# Side-chain swaps in a nanobody against a viral DUF3310 protein

## The starting interface

The starting design is a 122-residue nanobody modelled against a DUF3310 domain-containing protein from a prokaryotic dsDNA virus. Every structure and binding outcome here is computed, not measured. Numbering is sequential along each chain rather than by an antibody scheme.

Target: MIMKQKTKIPSYYIGKTYKYEARKVIEDFQADNYNIGTAITYLLRAGKKSGNPLKQDIQKAINHLKFELDRLC

Starting design: QVQLVESGGGLVQAGASLRLSCAASGSSSSIYVFAVGWYRQAPGKQRELVAAISVESGKTNYADSVKGRFTISRDRAKNMVYLQMNSLKPEDTAVYYCNFKIIDDDDYGESWGQGTQVTVSS

Here is the predicted structure of the unmutated complex.
């Protein structure tokens, strides 16, 4: 069961200085662009999640940016 | 972990309607889904986003090629996401994938379904 409830947010998605939560930033700036929003989530956490290589997160962001570029053609 | 299962695909004639469903299942209560998208991939083409919905705002987005014909919706009570596809055209033939943006203790990213085939004949 997937629920819209308060969950523990991983530290790599909360800004260190101003405590912005990544998903709220995406909702505020990019709710109308799913691909760009998804790319930003990977860039914001890139290299900061243990066990997830930086290159992998960069590639995932690139994949969604490519989806968006293809849509604009 | 979260697994997504699409259903509702099939073979139909042009002008018909189909309703795709996406169900999420998993054992973790820490998983939070904050957005859902439907993608499609036709033979020989790149995967493309066709519809998306934000869980918090309910805001929807559609590809130009499907606007007015497709409607994405969510049934929070049943934890289901739907894609209502009306006035289907042969160019809508593709494998359709649901995609969830999730947050959990072990991952923050996306989960993809395995896909359901939609074939629209003339």
């Amino acid at each position: 069961m997937i629920m819209k409830q308060k969950t523990k947010i991983p530290s790599y998605y909360i800004g260190k200085t101003y405590k912005y939560e990544a998903r709220k930033v995406i909702e505020d700036f990019q709710a109308d662009n799913y691909n760009i929003g998804t790319a930003i989530t990977y860039l914001l956490r890139a290299g900061k999640k243990s066990g997830n290589p930086l290159k992998q997160d960069i590639q995932k962001a690139i994949n969604h940016l490519k989806f968006e570029l293809d849509r604009l053609c | 972990q979260v697994q997504l299962v699409e259903s509702g695909g099939g073979l139909v004639q042009a002008g018909a309607s189909l309703r795709l469903s996406c169900a999420a299942s998993g054992s973790s209560s820490s998983i939070y889904v904050f957005a859902v998208g439907w993608y499609r991939q036709a033979p020989g083409k790149q995967r493309e986003l066709v519809a998306a919905i934000s869980v918090e705002s309910g805001k929807t987005n559609y590809a130009d090629s499907v606007k007015g014909r497709f409607t994405i919706s969510r049934d929070r009570a049943k934890n289901m996401v739907y894609l209502q596809m009306n006035s289907l055209k042969p160019e809508d033939t593709a494998v359709y994938y649901c995609n969830f943006k999730i947050i959990d203790d072990d991952d923050y990213g996306e989960s993809w379904g395995q896909g359901t085939q939609v074939t629209v004949s003339s």

The binder's A35, Y39, L49, A52, N99 and K101 surround target Y34. CDR1 and CDR2 face the target's N-terminus and its R23 and E27, CDR3 reaches target R45 and K49, and the framework covers target F67. All swaps below are in the binder.

## CDR1, CDR2 and the region around target Y34

The swaps S29R, Y32N and E56R are predicted to be unfavorable, and the variant has no reliable pose. In the starting design, CDR1's Y32 hydrogen-bonds to target R23, CDR2's E56 forms salt bridges with target K4 and R23, and S29 has no steady partner. Arginine at 56 may turn that attraction into repulsion.

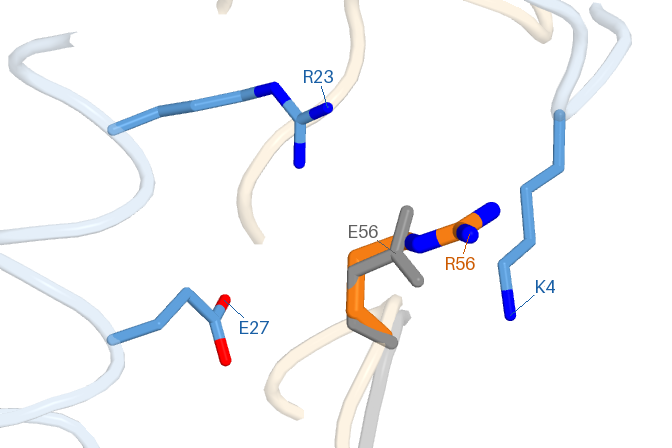
E56R overlaid on the earlier pose near target K4, R23 and E27, with the old side chain gray, the new one orange and target residues blue. These views use one predicted model apiece and draw its polar contacts as dashes; the text counts only contacts that most of the models share.

For S30L, V36W and G37I in CDR1, the computed binding is weaker, and placement is uncertain. Binder S30 and V36 only graze the target, while G37 makes a backbone hydrogen bond to target Y34. Tryptophan and isoleucine may be too bulky beside that ring.

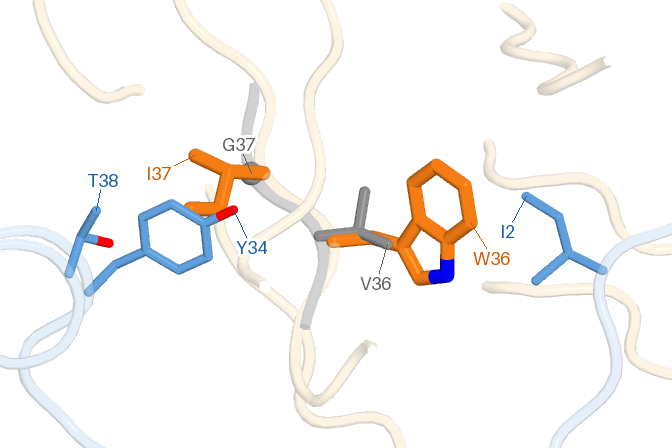
G37I and V36W overlaid on the earlier pose near target I2, Y34 and T38.

The S57D, N99Y and F100N variant is predicted to perform worse than the starting design and finds no dependable pose. Binder S57 and F100 make marginal contacts, but CDR3's N99 hydrogen-bonds to target Y34, an arrangement a large ring could disrupt.

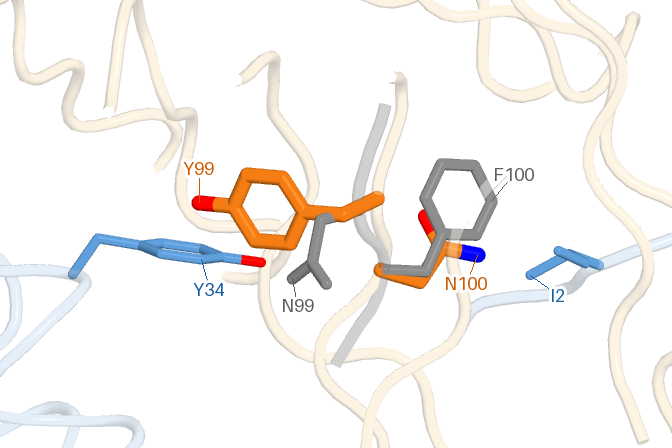
N99Y and F100N overlaid on the earlier pose near target I2 and Y34.

## CDR3 along the target helices

Carrying V55I, K101N and G109E, the binder forms a stronger predicted interaction, with a shifted pose. CDR2's I55 rests against target M3, where valine only brushed K4. In CDR3, N101 keeps lysine's hydrogen bond to target T38 and adds bonds to Y34 and T41. Binder E109, replacing a glycine that scarcely made contact, forms salt bridges with target R45, K49 and K60. This charge match plausibly outweighs repulsion from nearby target D57. All three swaps are carried forward.

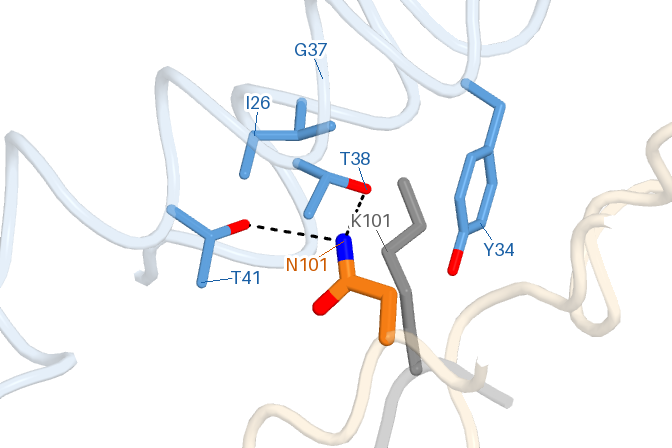
K101N with target I26, Y34, G37, T38 and T41.

All told, the A35V, I103L and D105E variant is predicted to bind far more weakly, with no trustworthy pose. Binder A35 sits against target Y34, I103 against target Y13, R23 and T41, and D105 at the periphery. Valine may crowd the tyrosine, but the contacts do not settle why such conservative swaps cost so much.

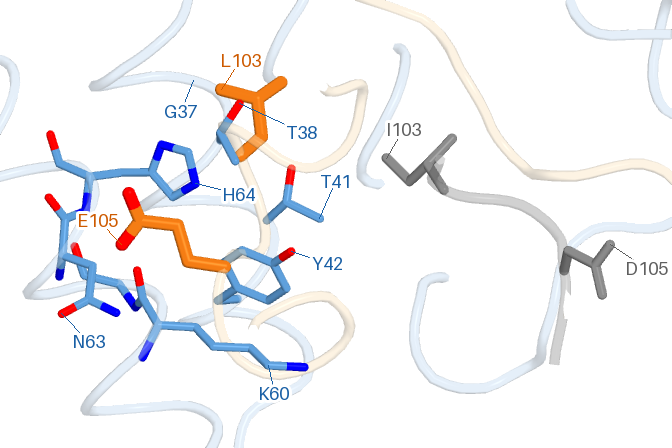
I103L and D105E overlaid on the earlier pose, with target residues including T38, T41, Y42 and H64.

S28T, Y32N and N101L together are unfavorable in the prediction and leave the pose unresolved. Binder S28 and Y32 make little or no contact in the best design so far. The likelier cause is at 101, where leucine's side chain cannot reproduce the hydrogen bonds to target T38 and T41.

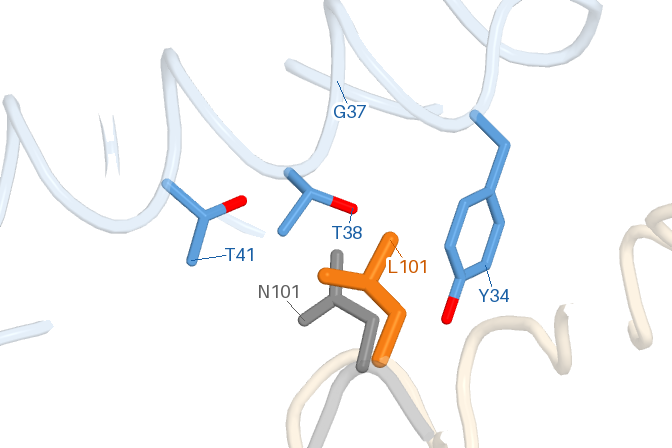
N101L with target Y34, G37, T38 and T41.

Computed binding for N99S, I102T and D104P, all in CDR3, is much weaker, and no convincing pose emerges. Binder I102 grazes target Y13 and D104 lies against target K6. Serine may be too short to preserve N99's bonding to target Y34, and proline may distort the loop.

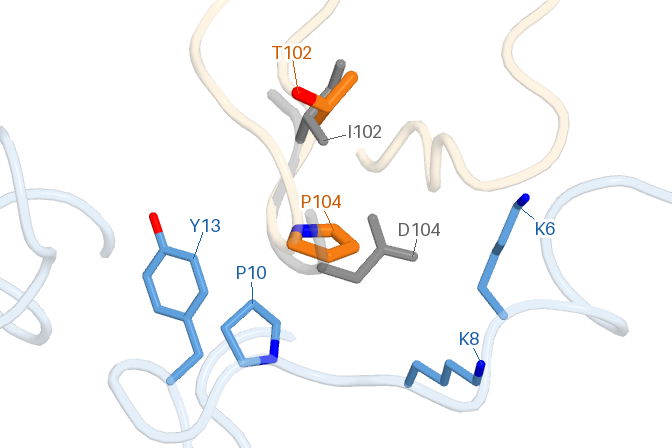
D104P and I102T with target K6, K8, P10 and Y13.

The V33W, N99L and D105W variant does worse in the model than the best design so far. Binder L99 keeps the backbone hydrogen bond to target Y34 but loses asparagine's other bond, suggesting that the amide matters. Position 33 stays out of contact. Binder W105 gains contact with target K8, while neighboring D106 loses its bond to target Y12.

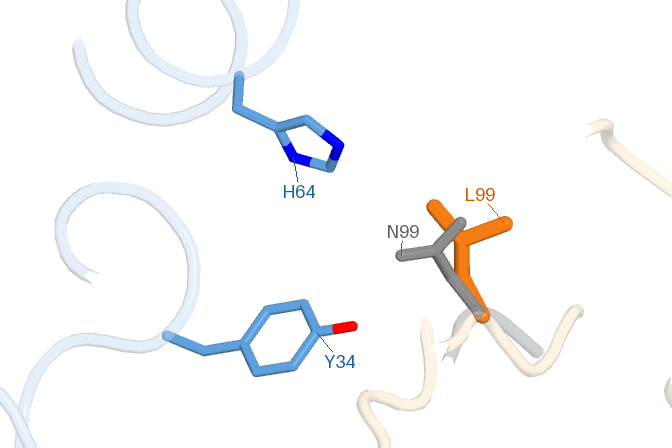
N99L with target Y34 and H64.

## The loops around target R23

With F34Y, S54I and I103A, the modelled interaction is stronger. The binder's new Y34 in CDR1 retains phenylalanine's contacts with target R23, I26 and E27. CDR2's I54 trades serine's hydrogen bond to target E27 for packing against E27 and A31. Binder A103 gives up most of isoleucine's contacts, and neighboring I102 now lies against target Y13, R23 and T41, so the smaller residue may let CDR3 reseat. This variant becomes the best design so far.

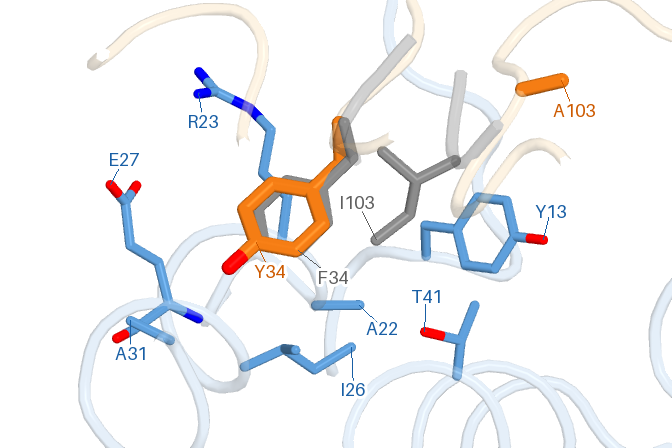
F34Y and I103A with target residues including Y13, R23, I26, E27 and T41.

Overall, the Y32E, N61D and E109A variant is expected to bind more weakly, and its pose moves. Binder E32 exchanges tyrosine's packing and hydrogen bond for a salt bridge with target R23, and CDR2's D61 gains one with target R71. These apparently fail to compensate for A109 losing the bridges to target R45, K49 and K60.

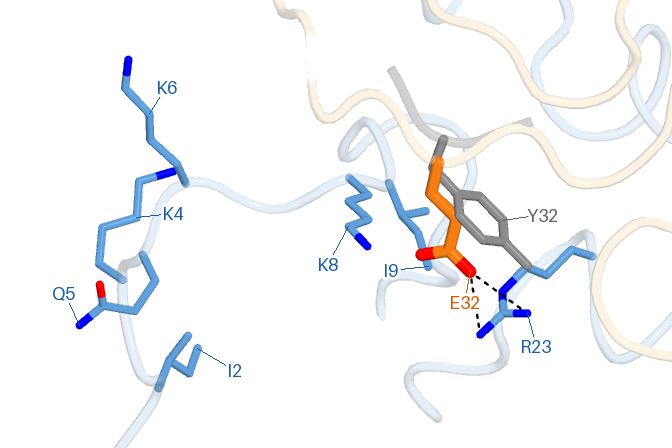
Y32E with target residues including Q5, K6 and R23.

The combination of S29L, Y32S and N101L is predicted to be strongly unfavorable, with no credible placement. Binder S29 has no steady contact to lose. Serine lacks the ring that Y32 lays against target Q5, K6 and R23, and leucine again removes the amide that bonds to target T38 and T41.

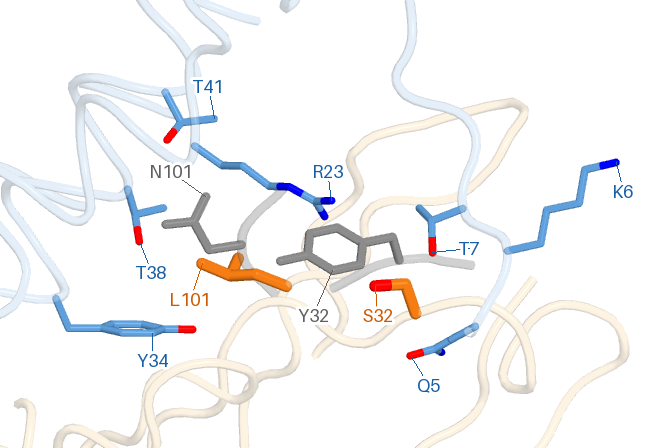
N101L and Y32S with target residues including Q5, K6, R23, T38 and T41.

## The target's basic patch and N-terminus

For A35S, D104E and E109R, computed binding is far weaker and the pose shifts. Binder S35 still meets target Y34, while E104 only skims target K4 where aspartate lay against K6. Binder R109 loses all of glutamate's salt bridges, consistent with a positive charge being unwelcome among target R45, K49 and K60.

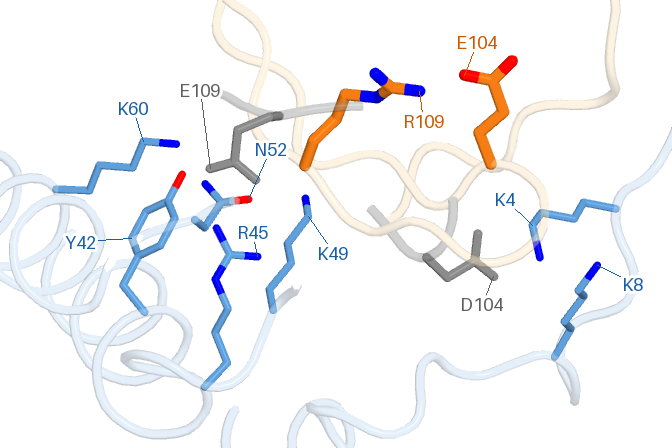
E109R and D104E with target residues including K4, R45, K49 and K60.

The E56N, I102G and D106W variant is predicted to fall short of the best design so far. Binder position 56 only brushes target Q5, before and after. Glycine strips away I102's packing against target Y13, R23 and T41, and W106 loses aspartate's hydrogen bond to target Y12. Either loss could loosen CDR3.

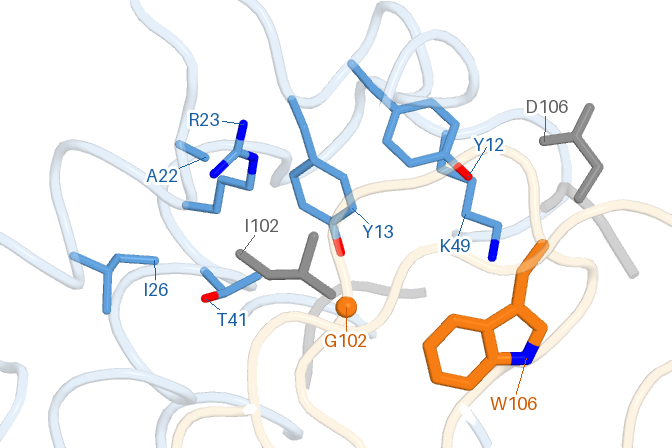
I102G and D106W with target residues including Y12, Y13, R23 and T41.

Carrying S29F, I31F and G37A in CDR1, the binder forms a far stronger predicted interaction, and these swaps are kept. Binder A37 nestles against target Y34, which glycine only grazed, so a methyl group may fill a space too small for isoleucine. Binder F100 and D106 gain backbone hydrogen bonds to target Y34 and K49, respectively. Both phenylalanines touch the target's N-terminus only lightly, and the contacts do not fully explain the size of the gain.

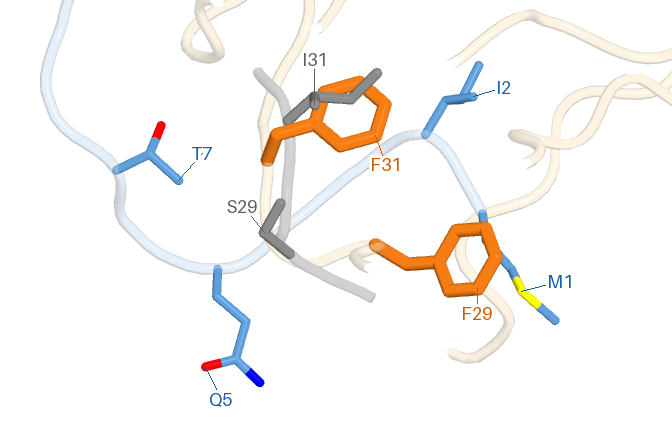
I31F and S29F with target M1, I2, Q5 and T7.

All told, the I102W, Y108I and E109R variant binds much more weakly in the model, in a displaced pose. Binder W102 loses isoleucine's contacts, perhaps because it is too large. Binder I108 meets target Y13 and moves its backbone hydrogen bond from target K49 to R45. Binder R109 replaces the salt bridges with a like-charge approach to target K49.

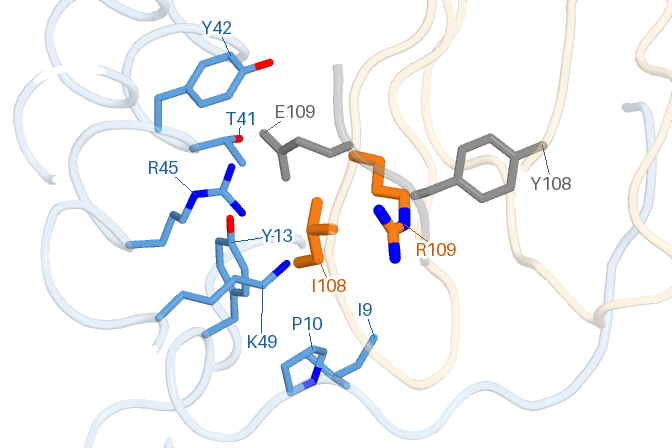
E109R and Y108I with target residues including Y13, R45 and K49.

Together, I55V, N61L and E109P are predicted to be highly unfavorable, and the binder shifts. The shorter V55 loses target M3, while L61 keeps asparagine's contact with target D32. Binder P109 has no steady partner, again suggesting that the basic patch needs an acid.

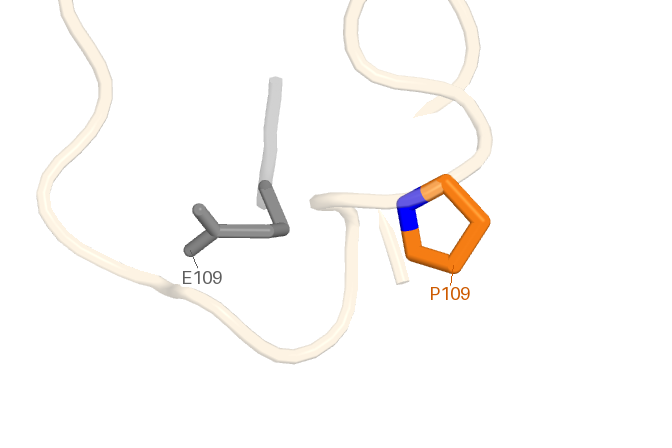
E109P with the earlier binder overlaid on the new pose and no target residue close enough to draw.

Computed binding for F31S, V33I and Y108L is far weaker, with an altered pose. Binder positions 31 and 33 lose their light contacts with the target's N-terminus. Binder L108 loses the backbone hydrogen bond to target K49, and E109 its bridge to target R45. The aromatic rings may support the loops' shapes, which their sparse contacts alone would not reveal.

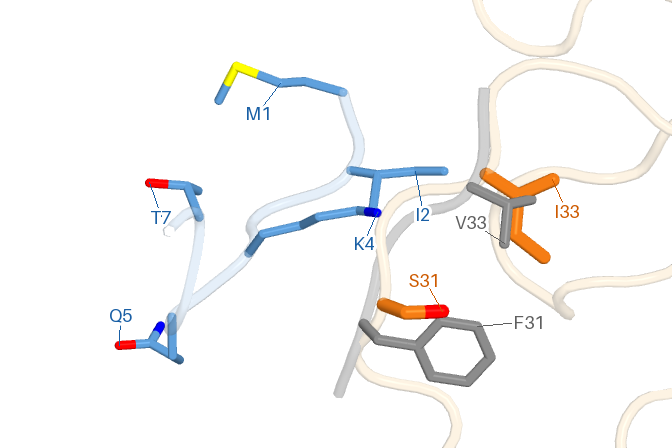
F31S and V33I with target M1, I2, K4, Q5 and T7.

## The complete interface

The best design overall carries S29F, I31F, F34Y, G37A, S54I, V55I, K101N, I103A and G109E. It is predicted to bind far better than the starting design, with a confidently modelled interface.

Final design: QVQLVESGGGLVQAGASLRLSCAASGSSFSFYVYAVAWYRQAPGKQRELVAAIIIESGKTNYADSVKGRFTISRDRAKNMVYLQMNSLKPEDTAVYYCNFNIADDDDYEESWGQGTQVTVSS

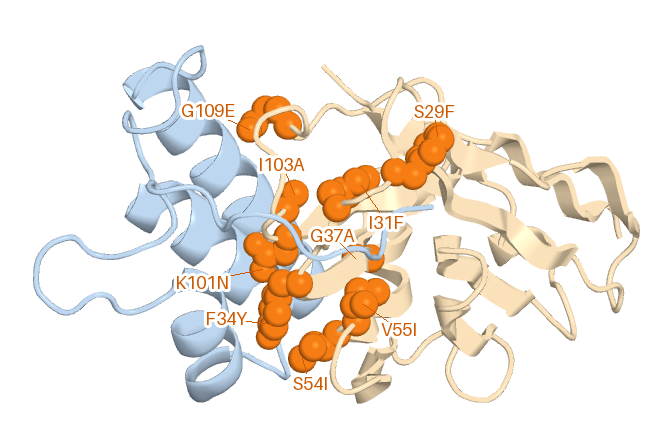
The final complex, with the target pale blue, the binder pale orange and side chains that differ from the start as orange spheres.

Because swaps always come in groups, individual preferences remain inferences. Around target Y34, the predictions favor alanine at binder positions 35 and 37 and asparagine at 99 and 101, the latter also reaching target T38 and T41. At the basic patch of target R45, K49 and K60, they favor glutamate at binder 109, with D106 and Y108 anchoring the loop nearby.

Elsewhere they favor close packing: binder I102, next to a small A103, against target Y13, R23 and T41; binder Y34 along the target's R23 helix; and binder I54 and I55 against target A31 and M3. Framework Y39, R47 and W112, never varied, cover target F67. The predictions disfavor extra bulk around target Y34, nonpolar replacements for the two asparagines, a neutral or positive residue at binder 109, and loss of the aromatic rings at binder 31, 32 and 108.